# Mutating a minibinder against a bS18 alanine N-acetyltransferase

The target is [ribosomal protein bS18]-alanine N-acetyltransferase from a Deltaproteobacteria bacterium.

Target sequence: MPSVIEIDKKMFKRFQKDILSIEKSSFITPWGLVQFIDELSNPCSHIWGLMEEGELIGYICFWTVLDEVHIMNIAIRPDMRRRGMAKFLLNELINSARQNNISKIWLEVRTSNKAALSLYEKMGFQKTGIRKGYYSDTKEDAIVMALNLKS

Starting minibinder: MDQKELRKEIEKLFEKLKEVKKELKKAKGKDKKKLKKISKELFGMILFYAYIGDFDDEYYEEVKEEAKEVYDKAN

Modelled complex:
């Protein structure tokens, strides 16, 4: 049974290798140690770890500002992908956001990431715009998506 | 909002954050708690506006560093 934990500086130190390994395997331009440390020092930023059988199998980083949430990063360990683990993490965030009277959750996704696009649409996220050439590594556009929690 | 409007909004938010920093030095008890919450919200808004504005990396990092510095000195 997966569970979610909050990753503070102490927990990050404990799981640092696992987090960086998952990050490197997940993205063309992965976050490095400095970026994770910056997030852990940001009072608006939260990192949640997804745990199964004592192992960290994924994480999500999000910002909470006023009544809005922005998903900054989400990744699942390669061998645990396509088993509903990203959906589980996202549902936990959505449930928490509703409990905290958040009005909207935002994210950006590569136009090429059809699996993530499909998942987000299935969860109720709607396309709201495009940021042209947003991803500097590939010059790929980002689709901006939002989930309205109060409409 | 275009980049020009976002820069103006970021400047307004910095001015508000500096004002809250000043008031935090005088505040006690319940008022201090409220001002700390407001300072966190202003800091987050500065970061979000800088993030969503598609500014170059140099401007974004400068805003992030300056906002963090003002916030830390207040809190």
């Amino acid at each position: 049974m997966p569970s979610v934990i909050e990753i503070d500086k102490k927990m990050f130190k404990r799981f640092q290798k696992d987090i960086l390994s998952i990050e490197k395997s997940s993205f063309i331009t992965p976050w490095g140690l400095v970026q994770f440390i910056d997030e852990l020092s940001n009072p608006c930023s939260h990192i949640w770890g997804l745990m199964e059988e004592g192992e960290l199998i994924g994480y999500i980083c999000f910002w909470t500002v006023l009544d809005e949430v922005h998903i900054m990063n989400i990744a699942i360990r390669p061998d645990m992908r396509r088993r509903g683990m990203a959906k589980f993490l996202l549902n936990e965030l959505i449930n928490s956001a509703r409990q905290n009277n958040i009005s909207k959750i935002w994210l950006e996704v590569r136009t090429s990431n059809k699996a993530a696009l499909s998942l987000y649409e299935k969860m109720g996220f709607q396309k709201t715009g495009i940021r042209k050439g947003y991803y500097s590594d590939t010059k790929e556009d980002a689709i901006v998506m939002a989930l309205n929690l109060k409409s | 909002m275009d980049q020009k409007e976002l820069r103006k909004e970021i400047e307004k938010l910095f001015e508000k954050l500096k004002e809250v920093k000043k008031e935090l030095k005088k505040a006690k008890g319940k008022d201090k708690k409220k001002l700390k919450k407001i300072s966190k919200e202003l800091f987050g808004m500065i970061l979000f506006y800088a993030y969503i504005g598609d500014f170059d990396d140099e401007y974004y990092e400068e805003v992030k560093e300056e906002a963090k510095e003002v916030y830390d000195k207040a809190n």

All structures and binding effects here are computed, and only experiments could confirm them.

## 1. D54Y

D54Y, which swaps an acidic residue in a binder loop for an aromatic one, ranks lower than the starting design. Neither sequence settles into a reliable position on the target, so there are no contacts to explain the drop. The starting design remains the parent.

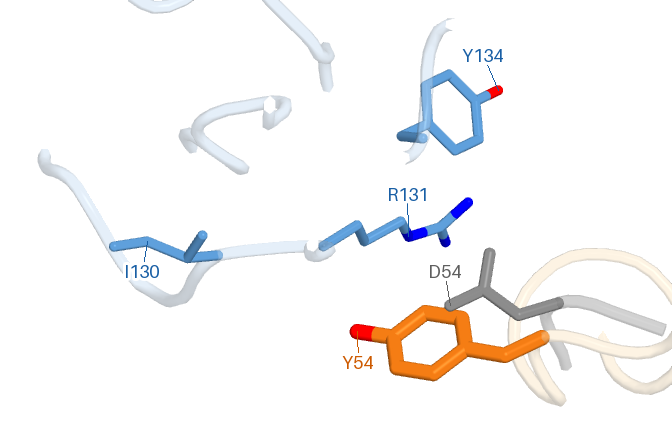
D54Y near target Ile130, Arg131 and Tyr134, with the old side chain in gray, the new one in orange and target residues in blue. These views use one predicted model apiece and draw its polar contacts as dashes; the text follows the consensus of the predictions, so the two can differ.

## 2. Y51W

Y51W enlarges an aromatic side chain on the binder's second helix, and this variant also ranks lower. Its placement is as uncertain as the parent's, so we can't say what the bigger ring meets. Tyr51 stays.

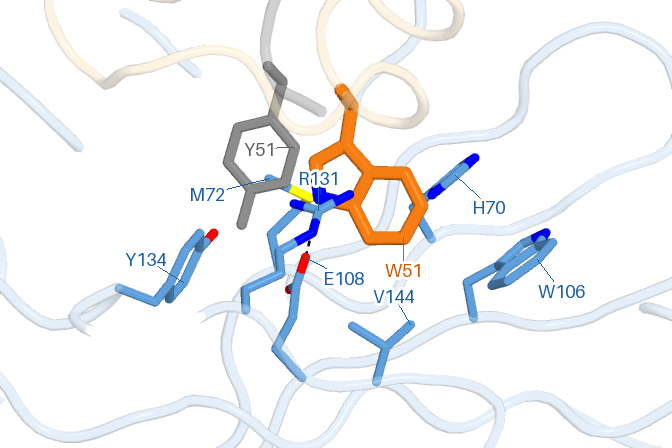
Y51W shown with target residues including His70, Met72, Glu108 and Tyr134.

## 3. F48L

With F48L, also on helix 2, the modelled interaction gets much stronger. The binder now takes up a well-defined position, with its Leu48 resting against Val65 and His70 on the target's strands. Leucine is hydrophobic like phenylalanine but smaller and more flexible, which plausibly lets the helix seat where a rigid ring would not fit. This variant becomes the parent.

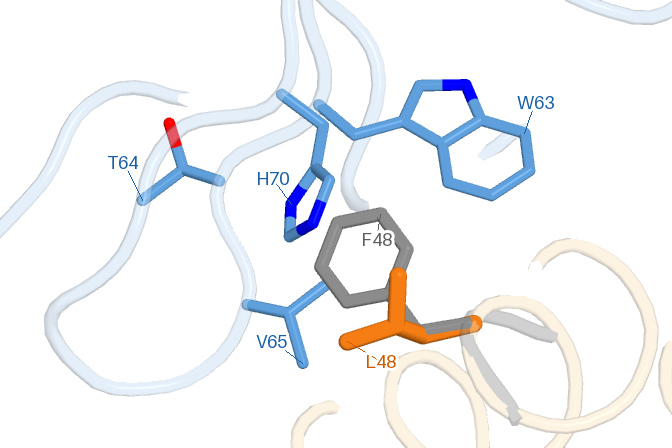
F48L beside target Trp63, Thr64, Val65 and His70.

## 4. K68F

The K68F variant, altered on helix 3, is predicted to bind more tightly. Binder Lys68 makes a hydrogen bond to the backbone of target Ser41, whereas Phe68 lies against both Ser41 and Asn42. A hydrogen bond from a flexible lysine has to compete with water, so covering this patch with a ring may be worth more. K68F is carried forward with F48L.

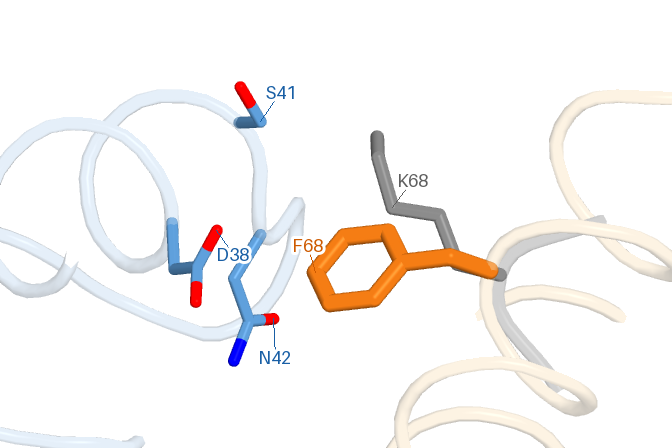
K68F next to target Asp38, Ser41 and Asn42.

## 5. L48Y

L48Y puts a ring back at binder position 48, and the modelled interaction gets much weaker. Tyr48 keeps leucine's contact with target Val65 but loses His70. The effect spreads to binder Tyr51, which now touches His70 and no longer packs against target Tyr134. It looks as though the larger side chain disturbs the fit a helical turn away, and the parent keeps Leu48.

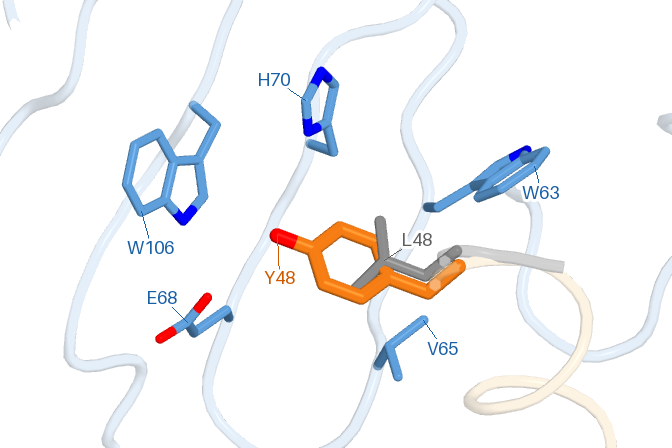
L48Y among target Trp63, Val65, Glu68, His70 and Trp106.

## 6. F43K/G44E/Y51R/Y71F

F43K/G44E/Y51R/Y71F ranks far lower and is dropped. In the parent, binder Phe43 and Tyr71 meet the target loop around Pro43, and binder Gly44 just brushes target Cys44 and Val65. Binder Tyr51 nestles among target Trp63, Met72, Glu108 and Tyr134.

The variant has no dependable binding arrangement. Putting three charges into a largely packed surface is a likely cause, though the damage can't be assigned to any one mutation.

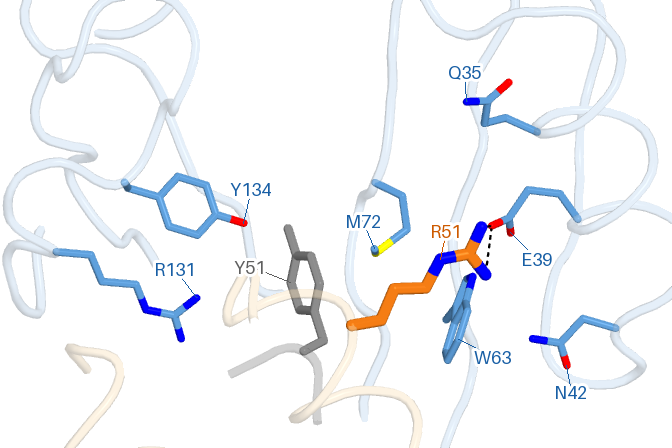
Y51R from this variant, drawn with target residues including Trp63, Met72, Arg131 and Tyr134.

## 7. E41Q/I52L/D54P/F68L

The combination E41Q/I52L/D54P/F68L is predicted to bind much more weakly. Binder Gln41 still touches target Leu66, but Pro54 gives up aspartate's salt bridge to target Arg131, and Leu68 reaches target Ser41 without Asn42. Binder Tyr51 loses its hold on target Glu108, and the backbone hydrogen bond to Arg131 passes from Tyr51 to Leu52.

New contacts appear, from binder Leu48 and Tyr60 to target Trp63 and from binder Asp57 to target Ser136. They apparently don't make up for the losses, and none of these mutations is kept.

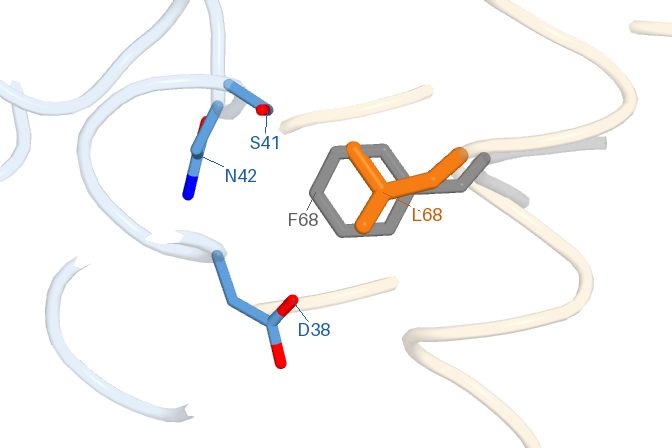
F68L from this variant, with target Asp38, Ser41 and Asn42.

## 8. Y51R

On its own, Y51R makes the modelled interaction weaker. Binder Arg51 keeps the packing against target Trp63 and Met72 and the hydrogen bond to Tyr134, and it forms a salt bridge with Glu108. However, it loses tyrosine's packing against Glu108 and Tyr134 and brings a positive charge close to target Arg131. Those costs may outweigh the salt bridge, so check an acid's neighbours before pairing it with a base. The parent is unchanged.

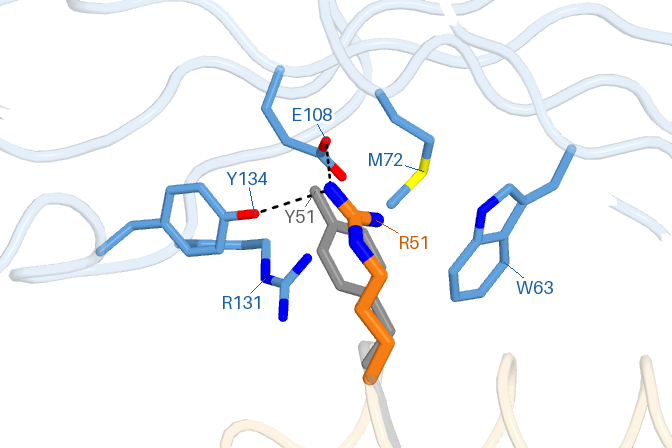
Y51R surrounded by target Trp63, Met72, Glu108, Arg131 and Tyr134.

## 9. F43Y/G44L/M45A/L48Y

F43Y/G44L/M45A/L48Y, all on helix 2, ranks far below the parent and is discarded. The binder can no longer be placed with confidence. L48Y is already costly alone and may account for much of this. Leu44 could also crowd a spot where the parent's glycine grazes the target, and Ala45 removes most of a side chain that touches target Leu66, but neither is tested separately.

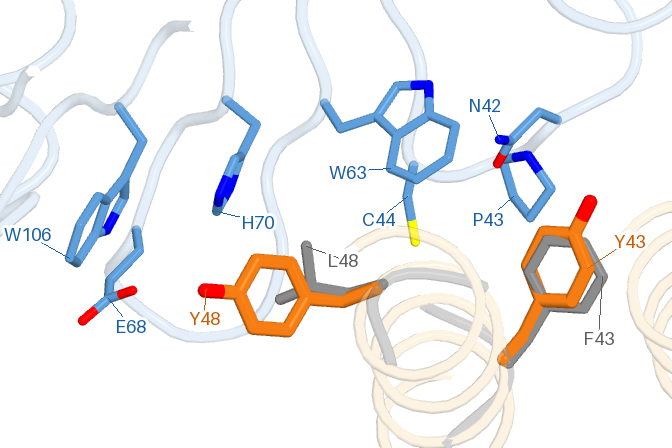
L48Y and F43Y, with the variant laid onto the parent's pose, near target residues including Asn42, Pro43, Trp63 and His70.

## 10. L48T

With L48T, the binder is expected to bind much more weakly. Where Leu48 sits firmly against target Val65 and His70, Thr48 only skims them and Trp63. Binder Tyr51 also loses its packing against target Tyr134. Threonine is shorter, more polar and less suited to a helix, so it probably underfills this site. Leu48 stays.

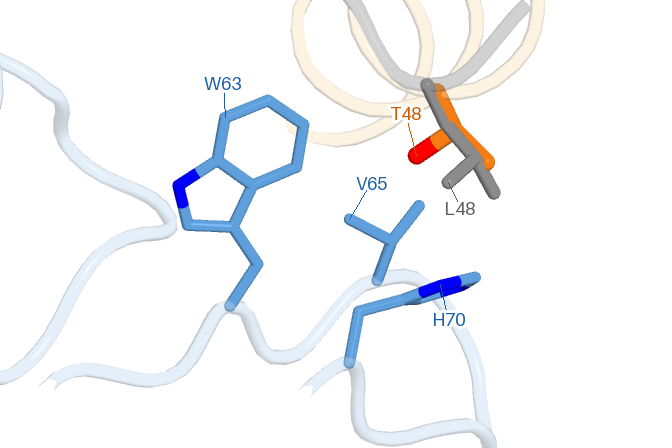
L48T facing target Trp63, Val65 and His70.

## 11. M45E/L48F/Y51R/E65L

M45E/L48F/Y51R/E65L ranks far lower, and no trustworthy complex emerges. The set reverses the helpful F48L and repeats the unfavourable Y51R, which together could explain the result. It also puts a charge where binder Met45 meets the hydrophobic target Leu66, while binder Glu65 has no lasting target contact to lose. Nothing is carried forward.

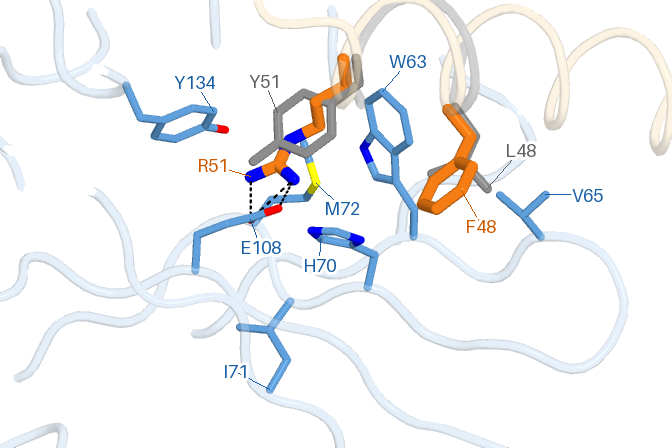
Y51R and L48F with target residues including Trp63, Val65, His70, Glu108 and Tyr134.

## 12. K4E/L6Y/Y51H/D54N

For K4E/L6Y/Y51H/D54N, the modelled interaction gets stronger. Binder His51 preserves much of tyrosine's role, packing against target Trp63, Met72 and Glu108 and hydrogen bonding to Glu108 and Tyr134. It gives up the packing against Tyr134 and the backbone hydrogen bond to Arg131. Binder Asn54 trades the Arg131 salt bridge for a hydrogen bond to the backbone of target Lys132, and binder Ile52 now leans on Arg131.

Positions 4 and 6, on helix 1, have no persistent target contact before or after. That makes the interface pair the likelier source of the gain, although no variant isolates it. All four mutations enter the new parent.

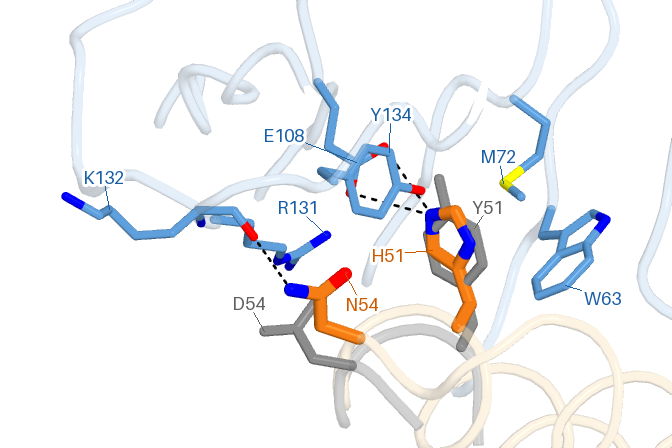
Y51H and D54N with target Trp63, Met72, Glu108, Arg131, Lys132 and Tyr134.

## 13. L47M

L47M, on helix 2, ranks about level with the parent. Leucine and methionine both lie against target Trp63, so that ring seems to accept either medium-sized hydrophobic side chain. With no clear gain, Leu47 is retained.

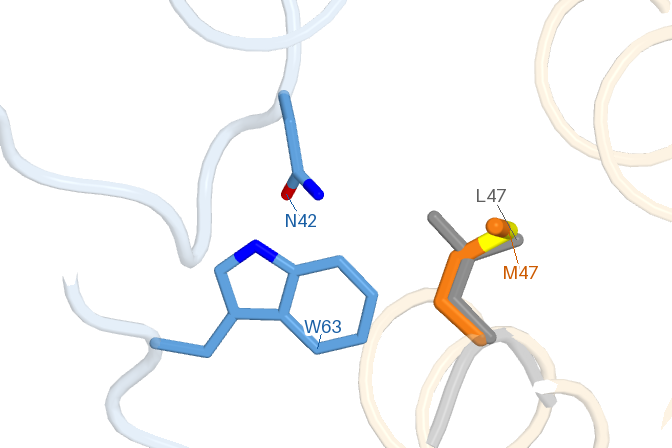
L47M beside target Asn42 and Trp63.

## 14. D56P

The loop mutation D56P leaves predicted binding essentially unchanged. Neither residue holds a contact with the target. Elsewhere, the backbone of binder Ile52 gains a hydrogen bond to target Arg131 and binder Asn54 touches target Tyr134, while binder Glu61 comes near the like-charged target Asp38. These shifts may cancel or may simply be minor. Asp56 stays.

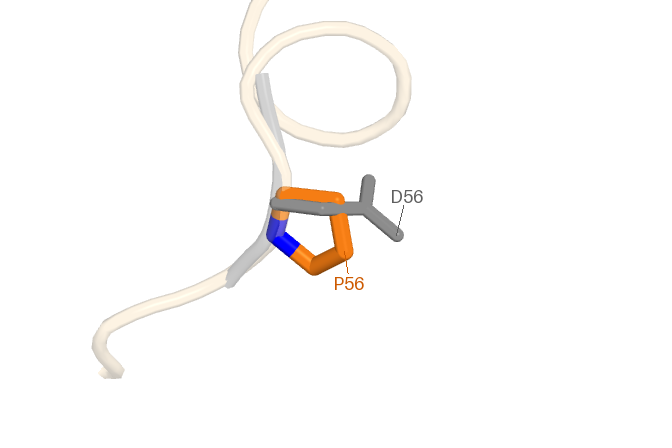
D56P, with no target residue close enough to be drawn.

## 15. K40E

K40E reverses a charge on helix 2, and the modelled interaction stays about as strong. Binder Lys40 touches target Pro43 and Cys44, while Glu40 keeps only Pro43. Binder Phe68 picks up a contact with target Asp38. Position 40 forms no salt bridge with the target either way, which may be why its charge matters so little. The mutation is not adopted.

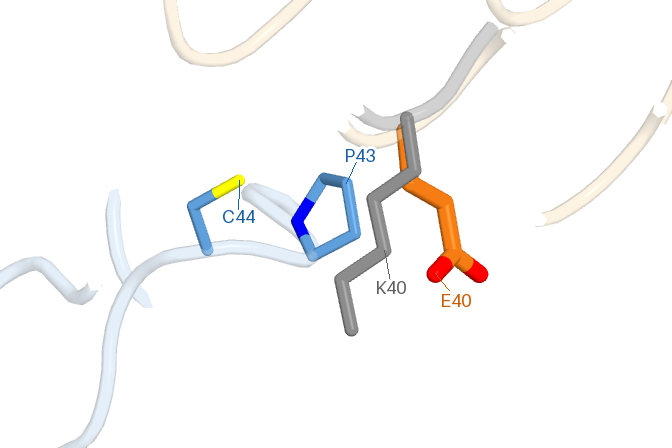
K40E next to target Pro43 and Cys44.

## 16. K28S

K28S makes no appreciable difference to the ranking. This binder loop position has no stable contact with the target as either lysine or serine, which fits the neutral result. The parent keeps Lys28.

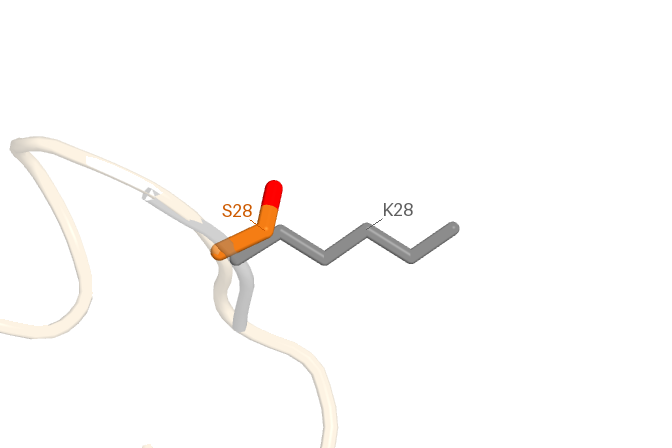
K28S, with no target residue near enough to appear.

## 17. I52Q

The I52Q variant, changed on helix 2, is predicted to bind more weakly. Binder Gln52 still lies against target Arg131 and even adds a hydrogen bond to it through its own backbone. However, binder His51 loses its packing against target Glu108, and binder Glu61 approaches target Asp38. That same pair of acids appears with D56P at no net cost, so the looser His51 or the loss of a hydrophobic side chain seems the better explanation. Ile52 is kept.

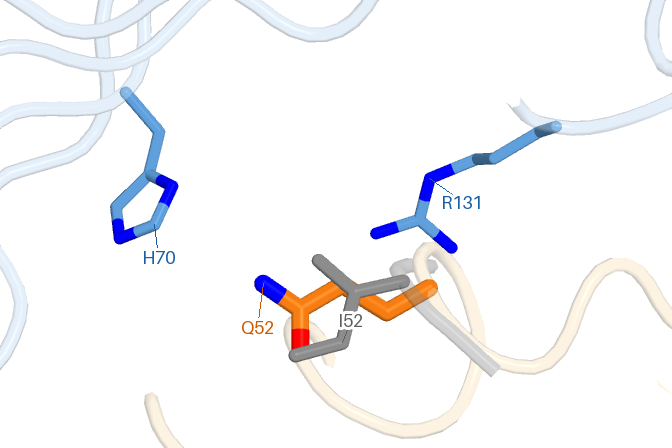
I52Q with target His70 and Arg131.

## 18. L48W

With L48W, the modelled interaction gets much weaker. Binder Trp48 touches more of the target than leucine does, adding Glu68, Val69 and Trp106 to Val65 and His70, but binder His51 stops packing against target Glu108. As with tyrosine, a large ring here seems to unsettle position 51, and the wider footprint doesn't compensate. Leu48 remains.

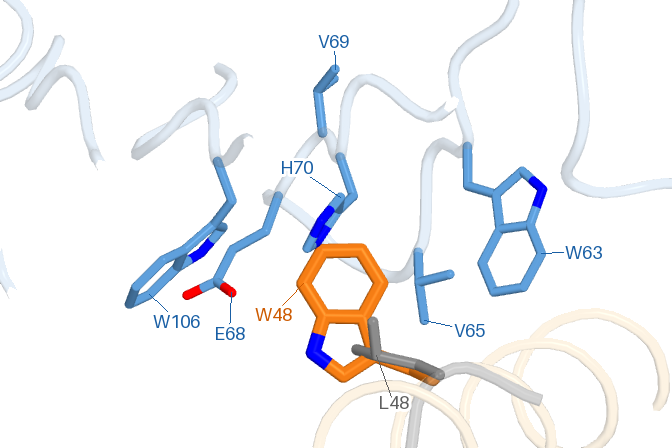
L48W among target Trp63, Val65, Glu68, Val69, His70 and Trp106.

## The resulting design and what the target wants

The best design overall is variant 12, which carries K4E/L6Y/F48L/Y51H/D54N/K68F. It ranks far higher than the starting design and has a confidently predicted interface.

Final sequence: MDQEEYRKEIEKLFEKLKEVKKELKKAKGKDKKKLKKISKELFGMILLYAHIGNFDDEYYEEVKEEAFEVYDKAN

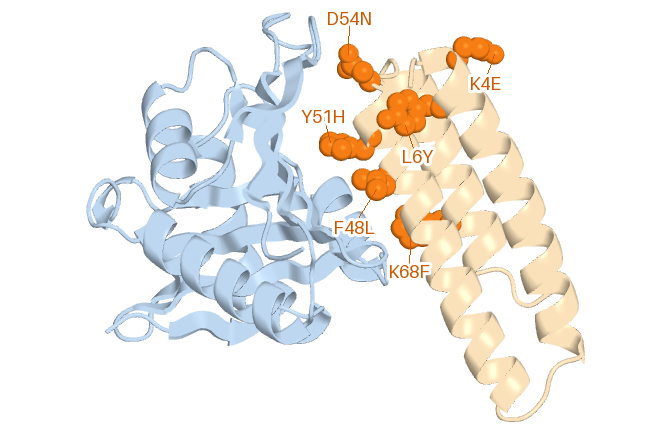
The whole final complex, with the target in pale blue, the binder in pale orange and side chains that differ from the start as orange spheres.

Above all, the predictions favor leucine at binder position 48, against target Val65 and His70. Phenylalanine, tyrosine, tryptophan and threonine all do much worse, suggesting a need for a medium-sized aliphatic side chain. At position 51 they favor a modest ring that can hydrogen bond to target Glu108 and Tyr134 while packing against Trp63 and Met72. Histidine and tyrosine both do this, whereas arginine and tryptophan each rank below tyrosine, the latter in a binder with no reliable placement.

Around that centre, the models prefer phenylalanine to lysine at binder position 68, over target Ser41 and Asn42, and isoleucine to glutamine at 52, against target Arg131. Binder Asn54 offers a polar link to the backbone of target Lys132, though its own contribution is untested.

The remaining contacts look worth preserving, on thinner evidence. Binder Phe43 and Tyr71 cover target Pro43, binder Glu41 and Met45 touch target Leu66, and binder Lys64 forms a salt bridge with target Asp38. Position 47 accepts leucine or methionine against target Trp63, and position 40 tolerates either charge.

The predictions argue against bulky or small polar residues at 48, a positive charge at 51 beside target Arg131, and several new charges at once on the packed face of helix 2. They also favor keeping position 51 well seated over gaining extra contacts nearby.